Q: The target is a STAS domain-containing protein from Gallaecimonas.

Target sequence: MSLDIRWQSPELQLAGTLDRNTVPGLWQRRASFVGLKTLAVNGLDKVDTAGLAVLLDLCERYPEVRVTGASERLKKLAELGDLEDILPIEHS

Starting nanobody, numbered sequentially along the chain: QVQLQESGGGLVQAGGSLRLSCAASGNTDGHLKEGWYRQAPGKEREFVASINFIGYTKYADSVKGRFTISRDNAKNTVYLQMNSLKPEDTAVYYCAVLAVPPDTEGGARTYWGQGTQVTVSS

A: Every structure and every change in binding described here comes from a computational model assessing predicted interfaces, and none is measured.

Q: The first step makes two replacements in the binder's CDR2, F53L and I54F. F53 rests against the target's A53 and L83, and I54 against its L56, L83 and I86. How does the pair fare?

A: It ranks worse, so the starting nanobody remains the working design. The leucine trades the target's A53 for L52, while the new phenylalanine gives up L83 and reaches E60. Both are still hydrophobic, so shape may be the problem, though neither replacement can be blamed alone.

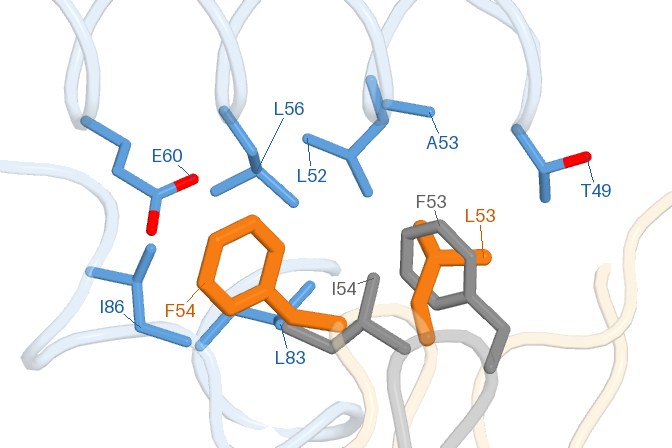
F53L and I54F near target L52, A53, L56, E60, L83 and I86, with old side chains gray, new ones orange and target residues blue. Here and below, any dashes link polar atoms that lie close in one sampled model; a bond that most other predictions lack is treated as absent in the text.

Q: Next is N52D, also in CDR2. The asparagine hydrogen-bonds to the backbone of target G81. What happens with aspartate?

A: The predicted loss is large, and the model cannot place this binder reliably. Aspartate lacks the amide that can donate a hydrogen bond to a backbone carbonyl, and it would bring negative charge near the target's D82. Either could contribute.

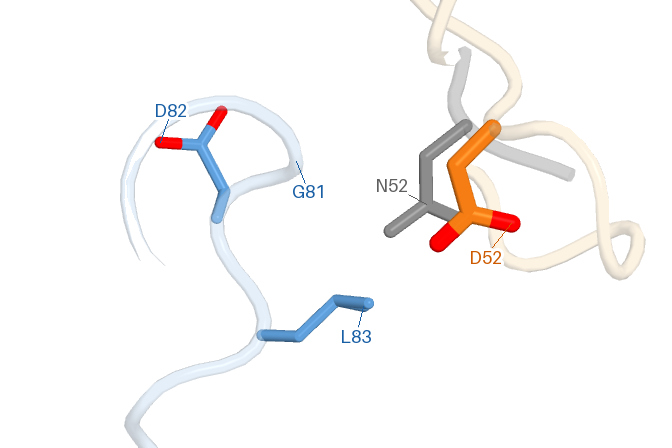
N52D beside target G81, D82 and L83.

Q: In CDR3, V100 only grazes the target's R73 and L77. What does V100I do?

A: It ranks better and becomes the working design. Isoleucine settles against target D48 and L77, its extra carbon probably closing a gap. The binder's G30 backbone also gains a hydrogen bond to target T49, and F53 now touches that threonine too.

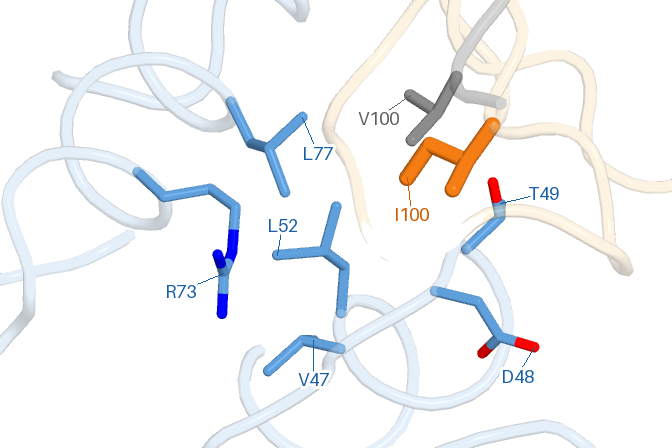
V100I among target D48, T49, R73 and L77.

Q: The binder's F53 now lies against target T49, A53, L56 and L83. How about F53W?

A: Tryptophan is predicted to weaken binding greatly. It hydrogen-bonds to the backbone of target T49 and touches T49, L52 and L83, but leaves A53 and L56. The binder also loses the G30 hydrogen bond and the contact of I100 with target D48, suggesting that the bigger ring disturbs the surrounding fit.

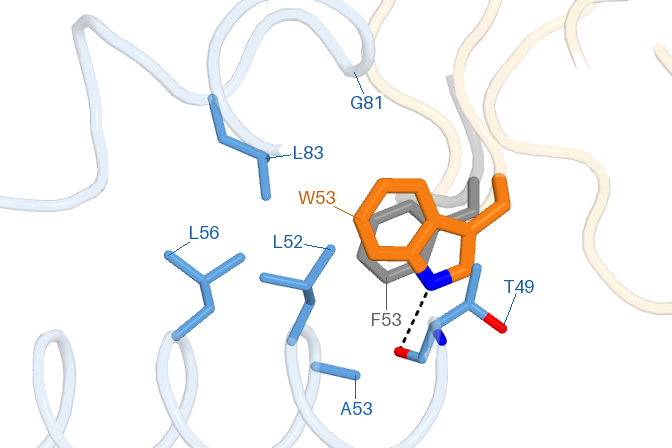
F53W with target T49, L52, A53, L56 and L83.

Q: P102 in CDR3 makes a backbone hydrogen bond to target K46. What comes of P102D?

A: The replacement is predicted to be tolerated, without real gain, so proline stays. Aspartate keeps the backbone bond and adds a salt bridge to target R20. An exposed charge pair may only just repay the cost of shedding water.

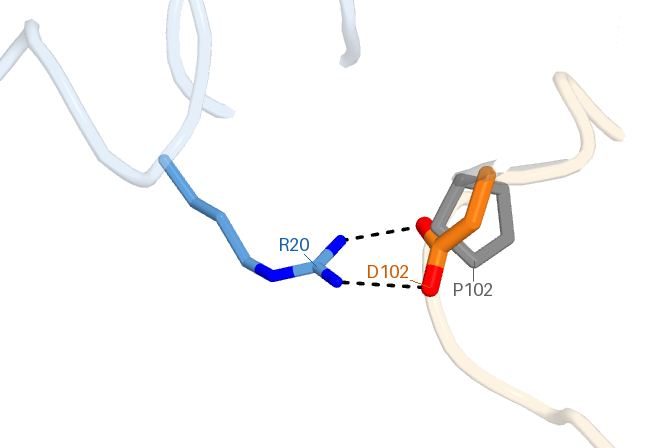
P102D near target R20.

Q: In CDR1, L32 brushes the target's T49, L52 and L77. And L32I?

A: That variant is less likely to bind, by the model, although isoleucine sits more firmly against target T49 and L77. The contacts do not explain the loss. Branching closer to the backbone may suit this loop poorly.

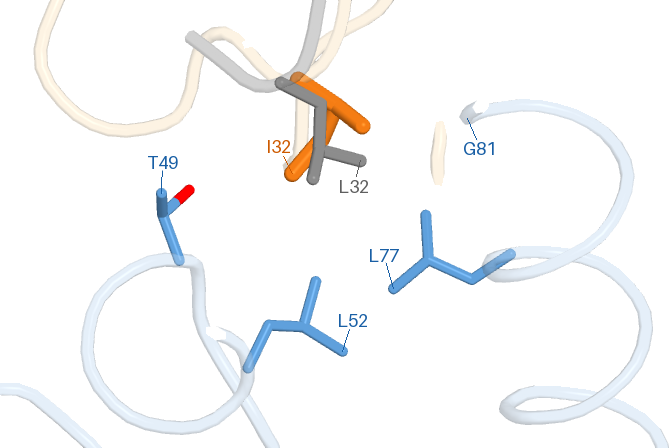
L32I facing target T49, L52 and L77.

Q: The next step combines F53Q and K58H in CDR2. F53 covers target T49, A53, L56 and L83, while K58 forms a salt bridge with target D82. What is the result?

A: The pair ranks far worse, and no dependable binding arrangement emerges. Glutamine puts a polar group on a largely hydrophobic patch, and histidine is shorter than lysine and mostly uncharged. Both are plausible causes, and this step cannot separate them.

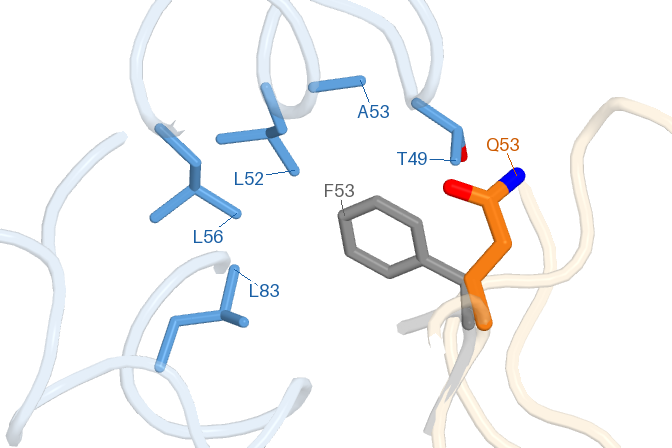
F53Q, laid onto the earlier design's pose, with target T49, A53, L56 and L83.

Q: E105 in CDR3 makes only glancing contact with target R73. Does reversing its charge with E105K matter?

A: The ranking hardly moves, and the replacement is not kept. The new residue gains a backbone hydrogen bond with target R73 but forms no salt bridge. Meanwhile the binder's G30 and F53 lose their contacts with target T49, which may offset any benefit.

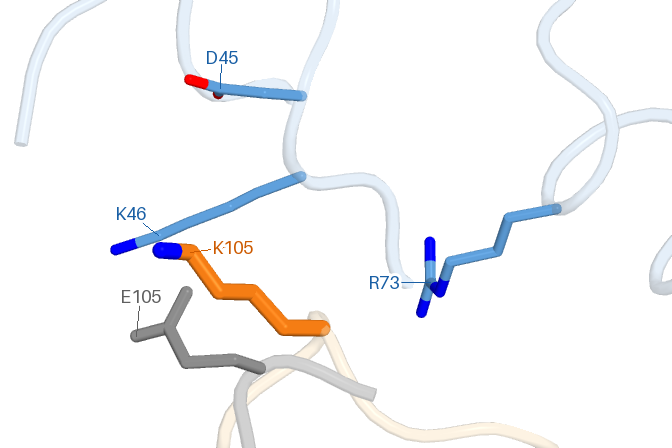
E105K near target D45, K46 and R73.

Q: Now take Y56R in CDR2 with A108P in CDR3. Y56 leans on target I86, and A108 skims target L77 and L80. How do they do?

A: Together they are predicted to be neutral, and neither is carried forward. Arginine keeps I86 and forms a salt bridge with target D85, while proline sits closer against both leucines. The binder's G30 and F53 again lose target T49, so gains and losses may cancel.

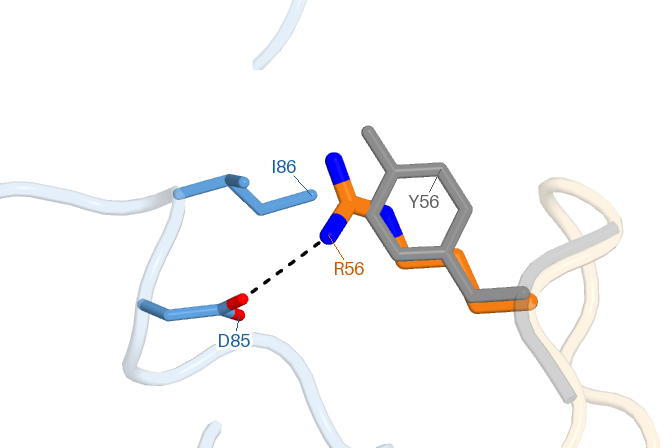
Y56R beside target D85 and I86.

Q: Back at P102, with its backbone bond to target K46, what does P102A do?

A: There is no clear predicted change, and proline again stays. Alanine loses the bond and only lightly meets target R20 and K46. Since aspartate is tolerated too, this position seems to contribute little.

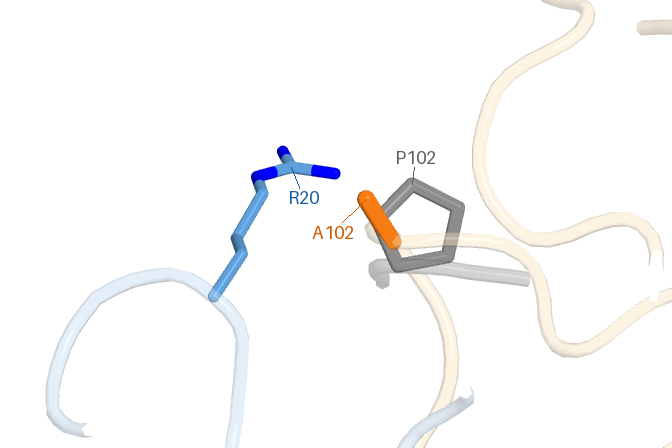
P102A near target R20.

Q: K33 in CDR1 hydrogen-bonds to the backbone of target L80 and lies against D82 in a salt bridge. What about K33L?

A: It is predicted to be very damaging. Leucine still touches target D82 but can make neither polar interaction. The binder's S50 picks up a hydrogen bond to D82, while G30 loses its bond to target T49. The lysine's charged tip probably matters because it satisfies a backbone carbonyl and a carboxylate at once.

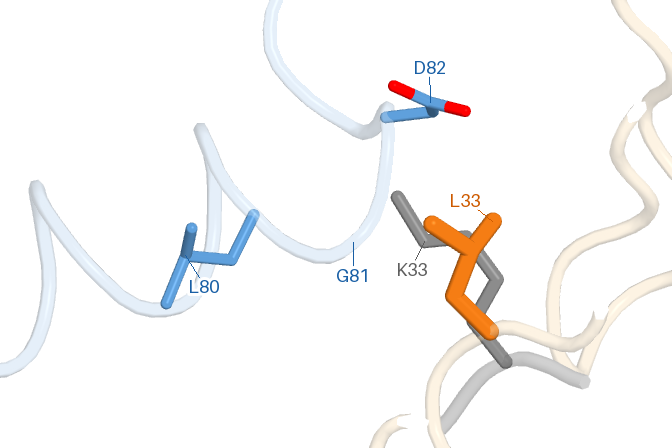
K33L with target L80, G81 and D82.

Q: This step pairs K58F with L98F. K58 has its salt bridge to target D82, and L98 in CDR3 rests on target L80. Where does that rank?

A: It ranks worse than the working design. The ring at 58 touches D82 without pairing with its charge, the ring at 98 finds no lasting contact, and the binder's G30 bond to target T49 disappears. Either the lost salt bridge or the lost hydrophobic contact could be responsible.

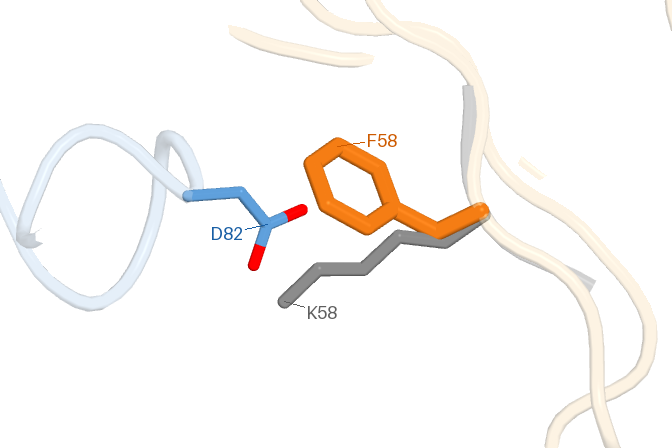
K58F beside target D82.

Q: N52S and I54V both shorten CDR2 side chains. N52 bonds to the backbone of target G81, and I54 contacts target L83 and I86. What follows?

A: A large predicted loss. Serine lacks the hydrogen bond, and valine only skims target L56, L83 and I86. The binder's T104 gains a backbone bond with target R73, but G30 and F53 lose target T49. Both new side chains may fall short of their partners, though their shares are unknown.

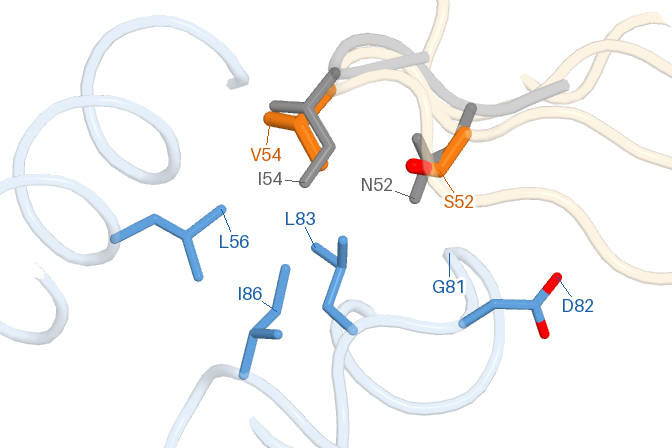
N52S and I54V near target L56, G81, L83 and I86.

Q: What about F53V alone, replacing the ring that spans target T49, A53, L56 and L83?

A: By the model, this binder is much less likely to bind. Of those partners, valine keeps only T49. With tryptophan also faring badly, the patch appears to need phenylalanine's size and shape as well as a hydrophobic surface.

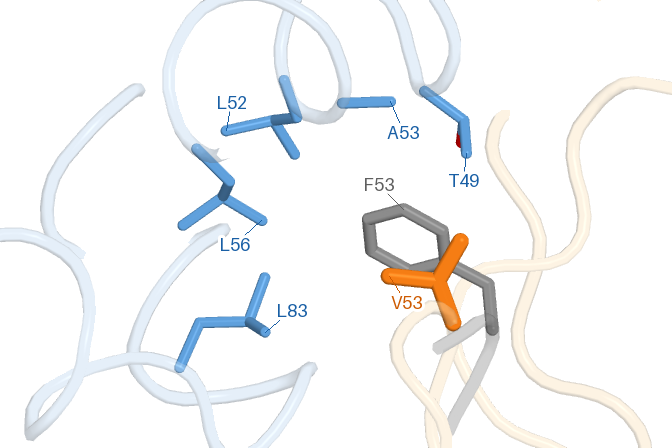
F53V with target T49, A53, L56 and L83.

Q: G30 in CDR1 hydrogen-bonds to target T49 through its backbone. What does G30N bring?

A: It brings a predicted gain and joins V100I in the working design. Asparagine hydrogen-bonds to target R20 and to both the side chain and backbone of T49, and it rests against D48. An amide can donate and accept hydrogen bonds, which likely suits this polar spot. That apparently outweighs looser contact between binder K33 and target D82, and between binder F53 and target L56.

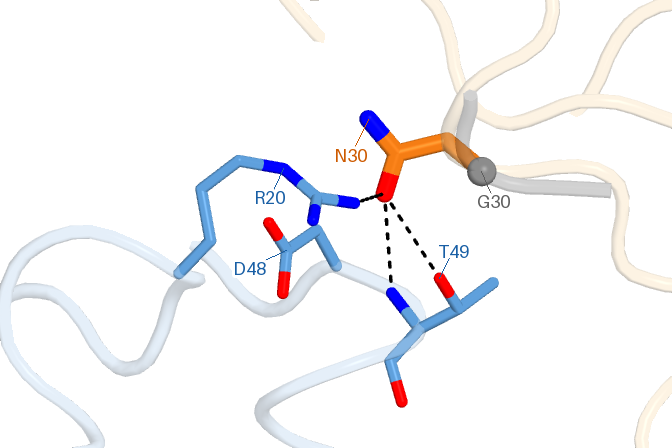
G30N among target R20, D48 and T49.

Q: Next come L32S and K58Y. L32 now sits against target L77 and G81, and K58 still pairs with target D82. How does this step go?

A: It ranks far worse, and the model finds no trustworthy placement for the binder. Serine gives up most of leucine's hydrophobic surface, and tyrosine cannot form the salt bridge. Either or both may account for it.

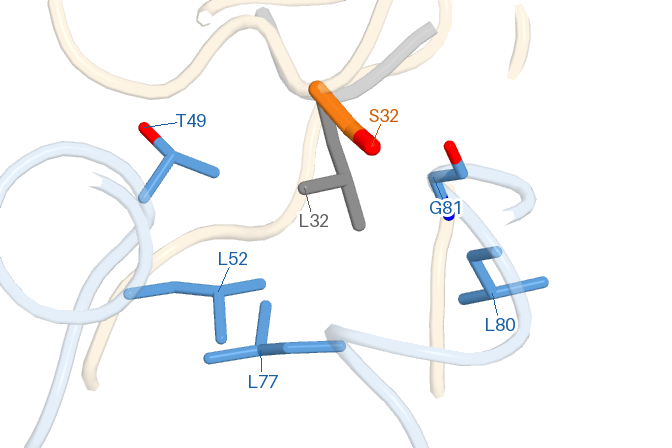
L32S near target L77, L80 and G81.

Q: Then K58H is combined with I100V. K58 has the salt bridge to target D82, and I100 contacts target D48 and L77. What is predicted?

A: Weaker binding. Histidine touches D82 without a salt bridge, and valine keeps L77 but loses D48, although the binder's L32 gains target L80. The result fits the earlier predicted advantage of isoleucine at 100, but the lost charge at 58 may contribute too.

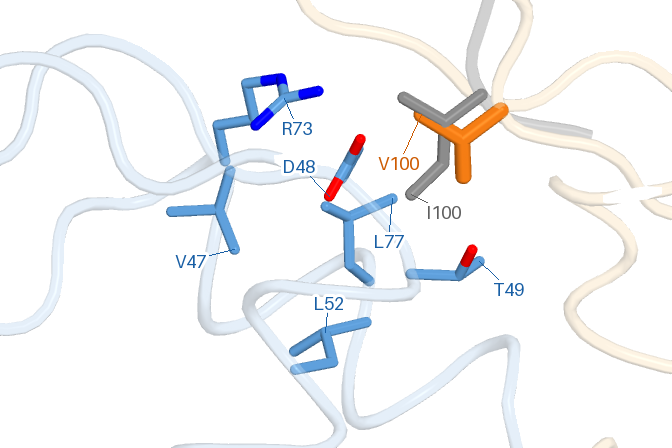
I100V with target D48 and L77.

Q: In the current working design, Y56 only brushes target D82. What does Y56R do by itself?

A: It ranks about the same, so tyrosine stays. Arginine again forms a salt bridge with target D85 and lies against I86. As at binder position 102, an added charge pair brings no evident benefit, perhaps because water competes for it.

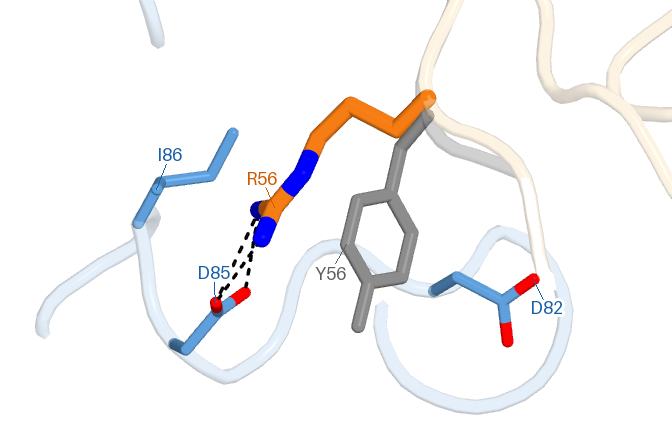
Y56R near target D82, D85 and I86.

Q: E105R and G106I change neighbors in CDR3, neither of which now holds a lasting contact with the target. How do they fare?

A: The pair is predicted to strengthen binding and enters the working design. R105 lies along target D45 and K46, makes a salt bridge and a backbone hydrogen bond with D45, and bonds backbone to backbone with V47. I106 nestles among target D45, K46, V47, R73 and L74.

Elsewhere, binder K33 regains close contact with target D82, while binder D29, N30 and I54 draw away from target R20, D48 and L83, respectively. The newly engaged surface probably outweighs those losses. Neither replacement can take the credit alone, and the neutral E105K result suggests that positive charge at 105 is not enough.

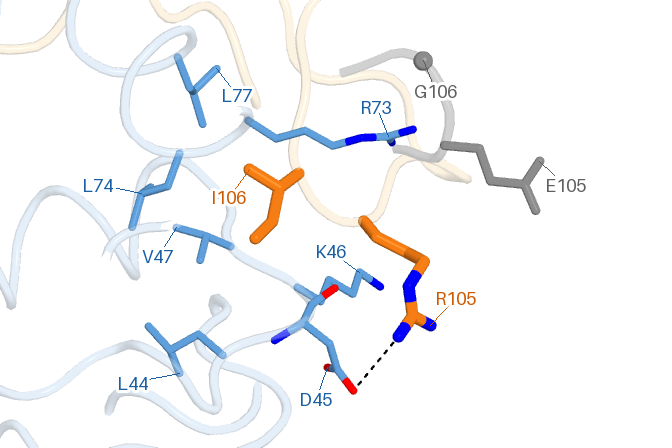
E105R and G106I with target D45, K46, V47, R73 and L74, the old binder laid onto the new pose.

Q: Which design is best overall?

A: The one carrying G30N, V100I, E105R and G106I. It ranks far better than the start, and its predicted interface is confident.

Final sequence: QVQLQESGGGLVQAGGSLRLSCAASGNTDNHLKEGWYRQAPGKEREFVASINFIGYTKYADSVKGRFTISRDNAKNTVYLQMNSLKPEDTAVYYCAVLAIPPDTRIGARTYWGQGTQVTVSS

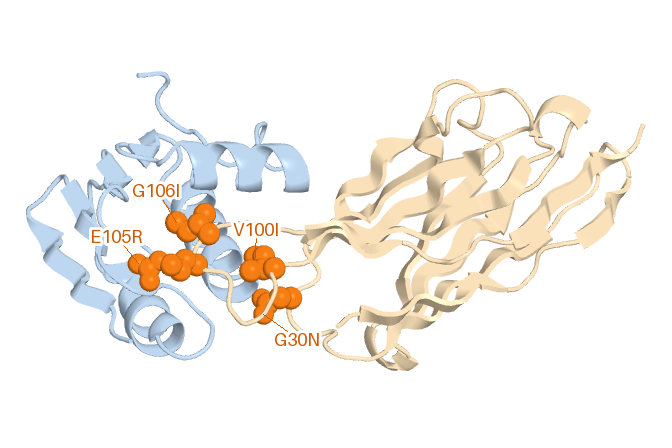
The whole final complex, with the target pale blue, the binder pale orange and side chains that differ from the start as orange spheres.

Q: What does this target want from a binder?

A: The predictions favor closely fitted hydrophobic side chains on its helices. Phenylalanine at binder position 53 covers target T49, L52, A53 and L83, with I54 beside it on L56 and I86. The binder's L32, L98 and I100 cover the target's L77 and L80 region.

They also favor well-placed polar groups. Binder K33 engages the target's L80 backbone and D82, N52 bonds to the G81 backbone, and N30 bonds to R20 and T49. Lysine at 58 looks worth keeping for its salt bridge to target D82, though it is only ever replaced alongside another residue. In CDR3, arginine at 105 and isoleucine at 106 are favored as a pair, extending the interface over the target's D45 to V47 loop and onto R73 and L74.

The predictions argue against larger or smaller side chains at binder position 53, aspartate at 52, isoleucine at 32 and loss of the lysine at 33. Positions 56 and 102 tolerate the replacements tried, but extra salt bridges there bring no predicted gain.